Client: The target is a DUF7768 domain-containing protein from an unclassified Campylobacter.

Its sequence, possibly a single domain, is: MKNVKRIYVCSPYTALKEFGDNVVRLYALKALKSANAFYADDRVELFSPVLTNMYTCEHLSHDEAMQICFAQLRSCDELFIGGELRTTFFSKGITMEYKFAKEQGVPVVFEDEIFKRFYEKEVSHAKA

The starting minibinder is: MSDDDDDDEDDKSFMKKKIKLFIDLLKDLASEDEDEEFASELTSAVTELEKLMDDEDDESSFKFIMKEIDKVYDILERYRRKKRR

The two are predicted to dock like this:
Amino acid sequence: MKNVKRIYVCSPYTALKEFGDNVVRLYALKALKSANAFYADDRVELFSPVLTNMYTCEHLSHDEAMQICFAQLRSCDELFIGGELRTTFFSKGITMEYKFAKEQGVPVVFEDEIFKRFYEKEVSHAKA
Amino acid sequence: MSDDDDDDEDDKSFMKKKIKLFIDLLKDLASEDEDEEFASELTSAVTELEKLMDDEDDESSFKFIMKEIDKVYDILERYRRKKRR
């Protein structure tokens, strides 16, 4: 019985890497805390691709690392986008994950309306 | 070929697209909210960002754009807390 949802919890990586691994980990933990609060009444398994992959994919190109992330995302029930606006909105990796989730039919869940409205502009240009 | 693409150009194109989407978000929020101070803050930010976007895309202009966006994040975080009520 699949009563526990697996949640792919996005966090920024590339834009923060210049500030050191500790900053990358801090923001991944912040994203997990946001997801934990958001899903407090749900039965969920929270998954951080950044914390899982950051030391095991260093020998890979960006594209190769993203393919691993996409495989992990495809195995999740939902993609969660939240955390801090300034580090999330301009993340190339999170933008790619969002587009992949939309293409694959993985439900995307936003922490709040600001995140939702920003990211929905990325794919809302289909002409009616 | 003039204006050839390379890895730096791809990153610039991504950032420019994101900045334009960010400006569009600010315009929508400014037009929808009845709080005149909030709408005025966003409108001022849009005006400054559009000027900076017109000033040719180099490292100096990009740094100023990102500094202006950083100020707007504080405004948006206040908006997020307001909307949770």

What is the site like?

Consultant: It is a mostly helical surface, with hydrophobic side chains among charged ones, facing the binder's first and third helices. All structures and binding outcomes here are computer predictions, not measurements. Each design modifies the best so far, called the template.

Client: Suppose the binder's Phe22 is changed to Leu. What happens to binding?

Consultant: It is predicted to improve, making this the template. Phe22 rests against the target's Phe89, Phe90 and Phe118, whereas leucine only grazes Phe118. Fewer contacts don't explain a gain, though the ring may crowd this aromatic patch.

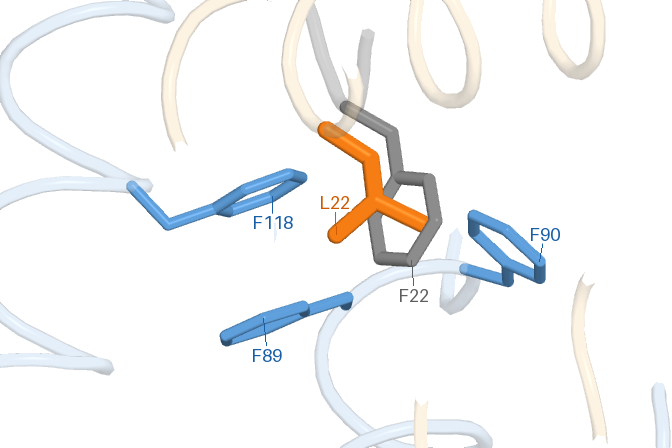
Phe22 to Leu, with the old side chain gray, the new one orange, and target Phe89, Phe90 and Phe118 blue. Here and below, any dashes link polar atoms that lie close in one sampled model; the text goes by what most predictions agree on, which may be fewer bonds.

Client: Are Asp11 to Gln, Leu25 to Asp and Ile69 to Ser good or bad news?

Consultant: Bad news: predicted binding is far weaker. The binder loses its salt bridge to target Lys92 and Ile69's contact with target Phe90. Asp25 pairs with target Lys121, but a charge against the target's hydrophobic Phe118 may be costly.

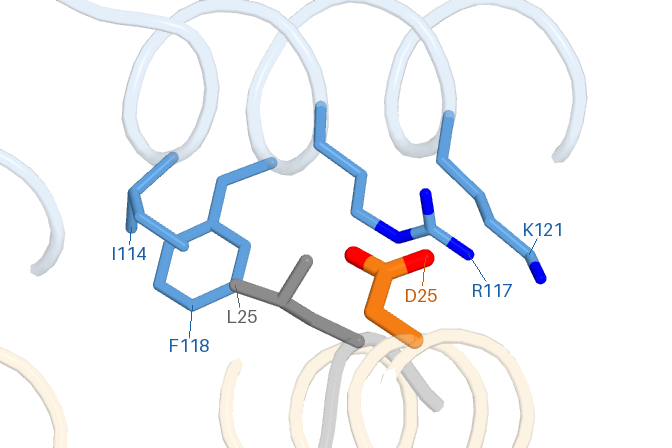
Leu25 to Asp, with target Ile114, Arg117, Phe118 and Lys121.

Client: How do Phe14 to Leu, Asp24 to Glu and Asp28 to Asn affect recognition?

Consultant: Predicted recognition suffers greatly. Phe14 spans target Phe90, Ser91, Lys92 and Thr95, while leucine reaches only Lys92. Glu24 pairs with target Lys121, but neutral Asn28 gives up salt bridges to that lysine and Arg117. Either loss could matter.

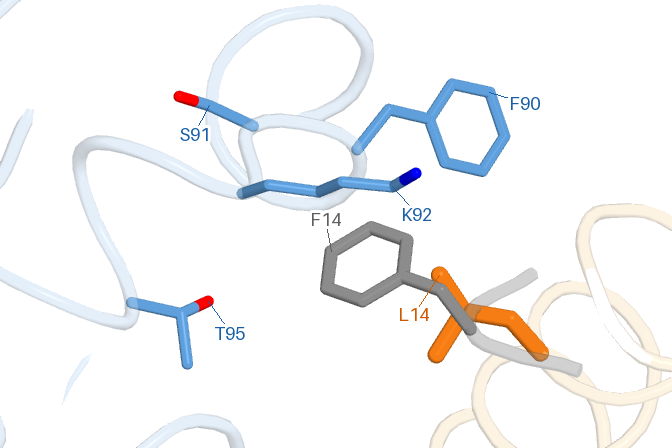
Phe14 to Leu, with target Phe90, Ser91, Lys92 and Thr95.

Client: Suppose we introduce Asp11 to Ser, Leu76 to Pro and Arg80 to Lys?

Consultant: Binding is expected to weaken. Ser11 holds target Lys92 by a hydrogen bond instead of a salt bridge. Arg80 lies along target Leu85, Ile114 and Phe115 and pairs with Glu111 and Asp112; lysine keeps only Asp112. Proline may also distort the third helix, so the cause is unresolved.

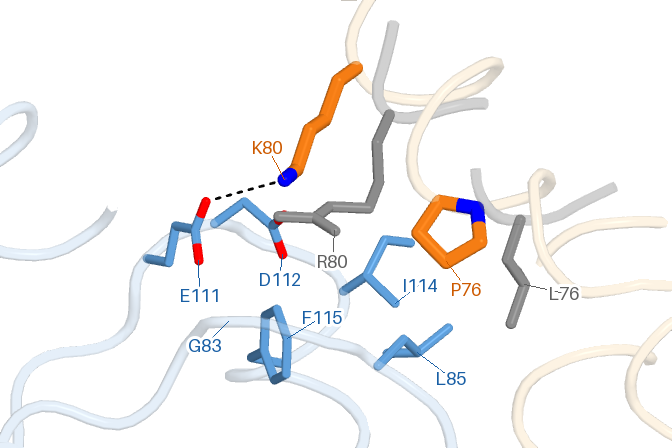
Arg80 to Lys and Leu76 to Pro, with target Leu85, Glu111, Asp112 and Ile114.

Client: Is Phe14 to Thr alone good or bad news?

Consultant: Bad news, with weaker binding predicted. Threonine merely brushes target Lys92, leaving Phe90, Ser91 and Thr95 out of reach. This single replacement suggests that the ring's broad coverage matters.

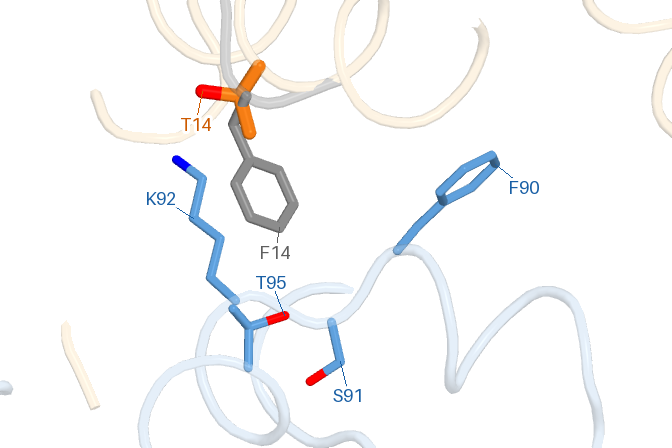
Phe14 to Thr, with target Phe90, Ser91, Lys92 and Thr95.

Client: What do Asp24 to Glu, Asp70 to Gln and Arg80 to Ala do to recognition?

Consultant: It suffers in the prediction. Glu24 keeps the contacts with target Lys121 and His125. However, Gln70 loses the salt bridge to target Arg86, and Ala80 loses those to target Glu111 and Asp112, along with most of its packing. The third helix probably has less grip.

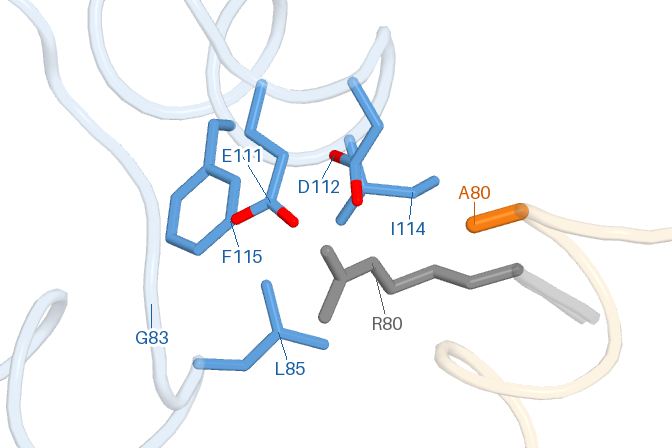
Arg80 to Ala, with target Leu85, Glu111, Asp112 and Ile114.

Client: Suppose Leu25 to Tyr, Leu29 to Glu and Arg80 to Glu come together?

Consultant: Predicted binding weakens sharply, and the binder shifts position. Tyr25 still meets target Phe118, but Glu29 abandons target Ile114. Glu80 pairs with target Arg117 instead of Glu111 and Asp112, which plausibly repel it.

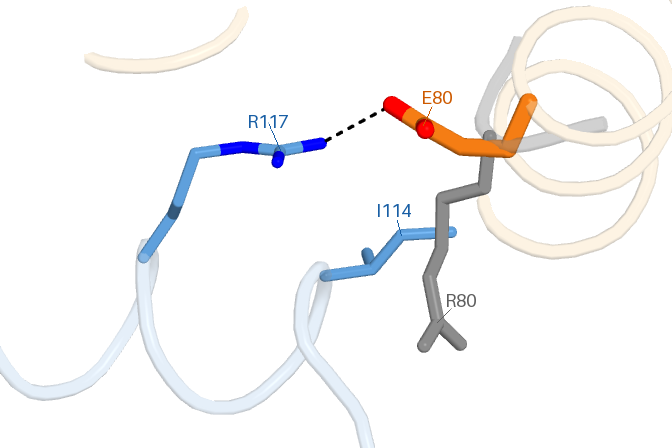
Arg80 to Glu, with the old binder overlaid on the new pose, beside target Ile114 and Arg117.

Client: Are Lys17 to Ser, Met53 to Leu and Tyr73 to Ile good or bad news?

Consultant: Good news: predicted binding improves, and all three enter the template. Binder positions 17 and 53 have no lasting target contact before or after. Ile73 keeps tyrosine's contacts with target Leu85 and Arg86 but drops Phe89 and Phe90. The contacts don't explain the gain or single out a replacement.

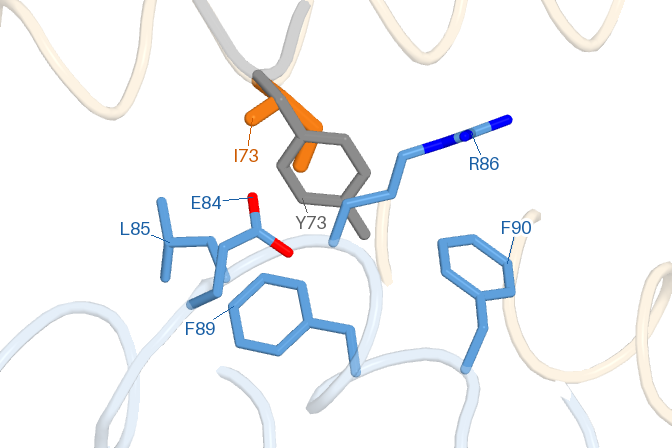
Tyr73 to Ile, with target Leu85, Arg86, Phe89 and Phe90.

Client: How does Ile73 to Val affect recognition?

Consultant: Predicted recognition is essentially the same, so the template keeps isoleucine. Both branched side chains sit against target Leu85 and Arg86, suggesting that the extra carbon adds little.

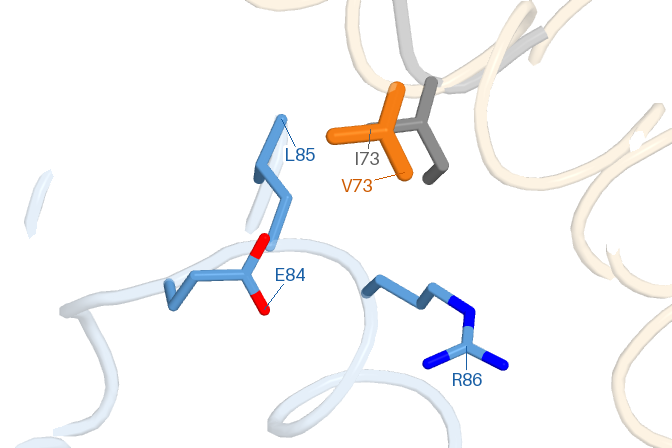
Ile73 to Val, with target Glu84, Leu85 and Arg86.

Client: Suppose we make Phe14 to Leu, Leu21 to Glu and Leu29 to Gln?

Consultant: Binding is expected to be far weaker. Leu14 loses steady contact with the target, and Gln29 leaves target Ile114. Leu21 touches target Phe118, Lys121, Glu122 and His125, while glutamate retains only His125. Thinner packing along the first helix is a likely cause.

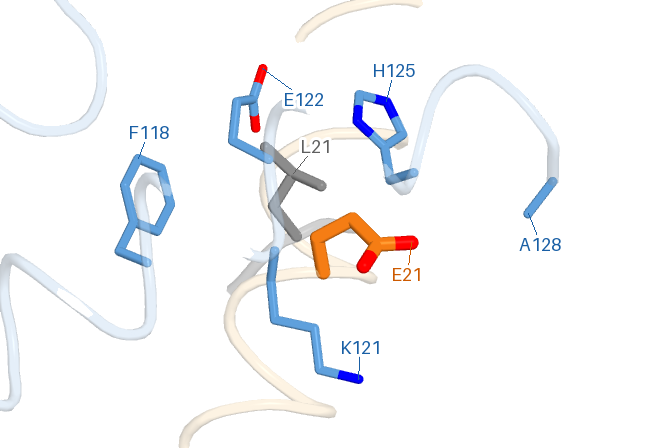
Leu21 to Glu, with target Phe118, Lys121, Glu122 and His125.

Client: Is Leu76 to Phe good or bad news?

Consultant: Neither, by the prediction, so the template stands. The ring keeps leucine's contact with target Ile114 and also reaches Phe89. There seems to be room for it, but no reward.

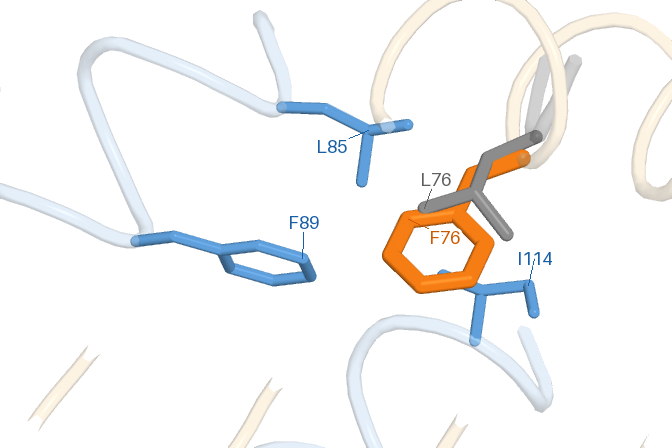
Leu76 to Phe, with target Leu85, Phe89 and Ile114.

Client: What is the effect of Asp11 to Glu, Phe14 to Ser and Arg80 to Leu?

Consultant: Predicted recognition suffers. Glu11 and Ser14 both let go of the region around target Lys92. Leu80 still lies against target Leu85 and Ile114, but an uncharged side chain cannot keep the salt bridges to Glu111 and Asp112.

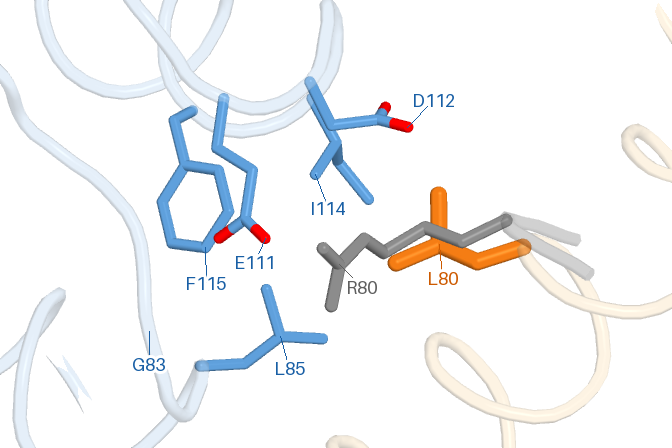
Arg80 to Leu, with target Leu85, Glu111, Asp112 and Ile114.

Client: Suppose the replacements are Asp8 to Arg, Lys18 to Gln and Arg80 to Lys?

Consultant: Little change is predicted, and the template stays. Binder position 8 has no steady contact either way. Gln18 preserves the hydrogen bond to target Phe89's backbone and the packing against Phe90, though it loses Thr95, Phe118 and Glu122. Lys80 retains target Asp112 and Ile114. These partial substitutes apparently suffice.

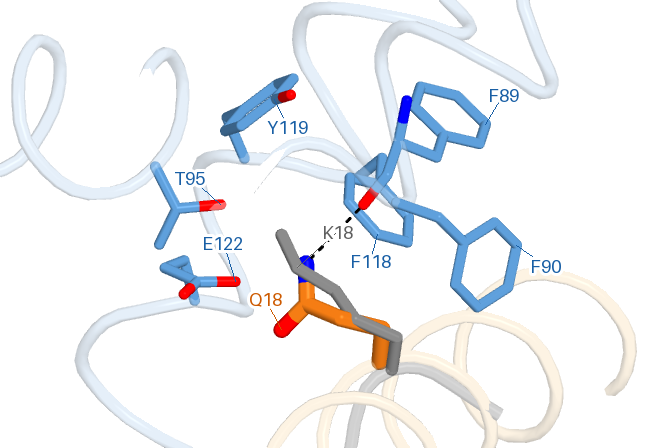
Lys18 to Gln, with target Phe89, Phe90, Thr95 and Glu122.

Client: Are Met1 to Ser, Leu21 to Asn and Asp24 to Glu good or bad news?

Consultant: Good news: binding is predicted to improve, and the template takes all three. Asn21 stays against target Phe118 and Lys121 and adds a hydrogen bond to Glu122. Glu24 keeps target Lys121 but loses the hydrogen bond to His125, while binder position 1 remains uninvolved. Asparagine's amide may suit this partly polar spot, though its contribution isn't isolated.

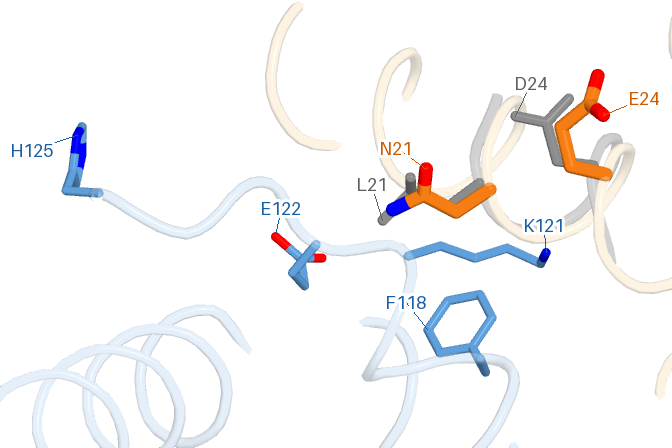
Leu21 to Asn and Asp24 to Glu, with target Phe118, Lys121, Glu122 and His125.

Client: How do Met15 to Asn, Lys18 to Ala and Arg80 to Lys affect recognition?

Consultant: It is predicted to suffer. Asn15 adds a hydrogen bond to target Phe90's backbone, but Ala18 loses the polar links to target Phe89, Thr95 and Glu122, and binder Asp11 and Phe14 lose contacts too. Lys80 behaves as in the design with Gln18, which points toward the first-helix replacements.

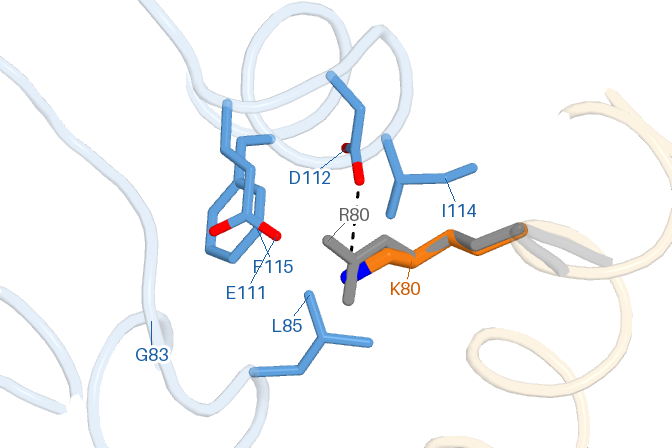
Arg80 to Lys, with target Leu85, Glu111, Asp112 and Ile114.

Client: Suppose we introduce Phe14 to Arg, Ile19 to Phe and Leu29 to Met?

Consultant: Predicted binding falls steeply. Phe19 gains packing against target Phe90, but Met29 only skims target Ile114. Arg14 bonds to target Phe90's backbone yet covers less surface than the ring. Its positive charge beside target Lys92 may also hurt, and binder Asp11's salt bridge there disappears.

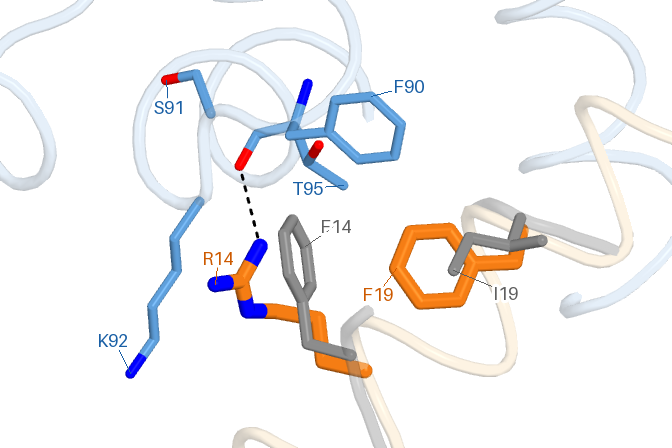
Phe14 to Arg and Ile19 to Phe, with target Phe90, Ser91, Lys92 and Thr95.

Client: Are Leu22 to Arg, Asp70 to Tyr and Leu76 to Trp good or bad news?

Consultant: Bad news: predicted binding is far weaker, and the pose moves. Arg22 trades target Phe89 and Phe118 for Phe90, Tyr70 touches target Arg86 without the salt bridge, and Trp76 adds target Leu85. Charge in the aromatic patch and extra bulk may both displace the binder.

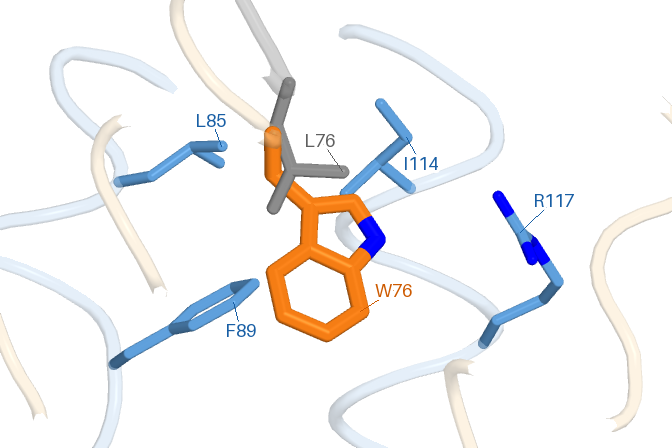
Leu76 to Trp, with target Leu85, Phe89, Ile114 and Arg117.

Client: What does Ile19 to Thr do to recognition?

Consultant: It looks essentially unchanged in the prediction, so isoleucine stays. Either side chain only brushes target Phe90, suggesting a peripheral position.

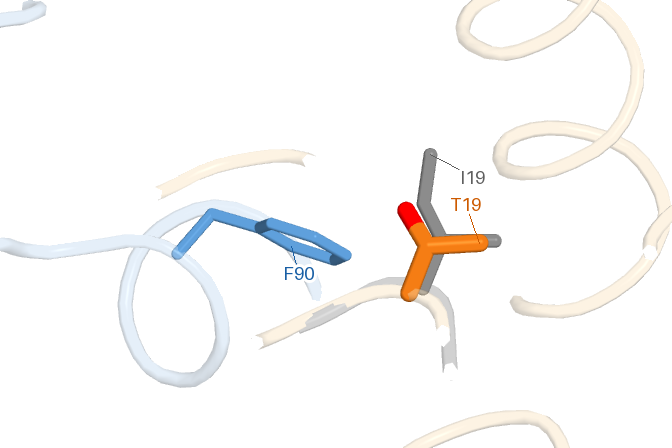
Ile19 to Thr, with target Phe90.

Client: Which design is best overall?

Consultant: The template carrying Met1 to Ser, Lys17 to Ser, Leu21 to Asn, Phe22 to Leu, Asp24 to Glu, Met53 to Leu and Tyr73 to Ile. It is predicted to bind far better than the start, with a confidently modelled interface.

Its sequence is: SSDDDDDDEDDKSFMKSKIKNLIELLKDLASEDEDEEFASELTSAVTELEKLLDDEDDESSFKFIMKEIDKVIDILERYRRKKRR

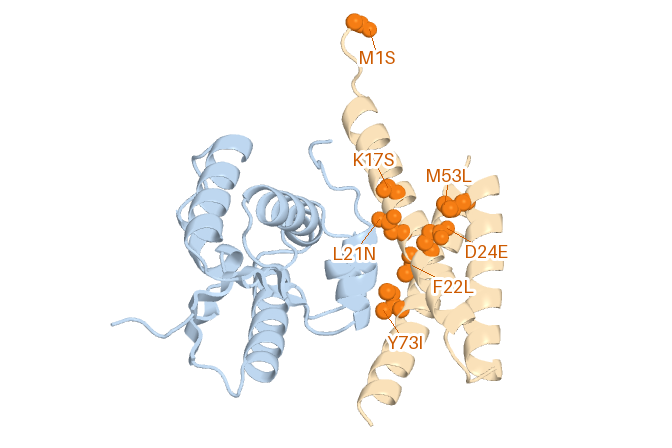
The final complex, with the target pale blue, the binder pale orange and side chains that differ from the start as orange spheres.

Client: What does this target want from a binder?

Consultant: On the first helix, the predictions favor a phenylalanine ring at position 14, covering target Phe90 and Lys92, and a long hydrogen-bond donor at 18, reaching target Phe89's backbone. They favor leucine over phenylalanine at 22. The best design also has leucines at 25 and 29, against target Phe118 and Ile114, and an amide at 21 bonded to target Glu122.

On the third helix, they favor a branched hydrophobic residue at 73, leucine or phenylalanine at 76, and a long positive side chain at 80, facing target Asp112. Binder Asp11, Asp28 and Asp70 complement target Lys92, Lys121 and Arg86.

The clearest thing to avoid is losing the binder's Phe14. With less certainty, because those replacements come in groups, the predictions also disfavor charges at binder positions 22, 25 and 29, proline in the third helix, and stripping away the surrounding salt bridges.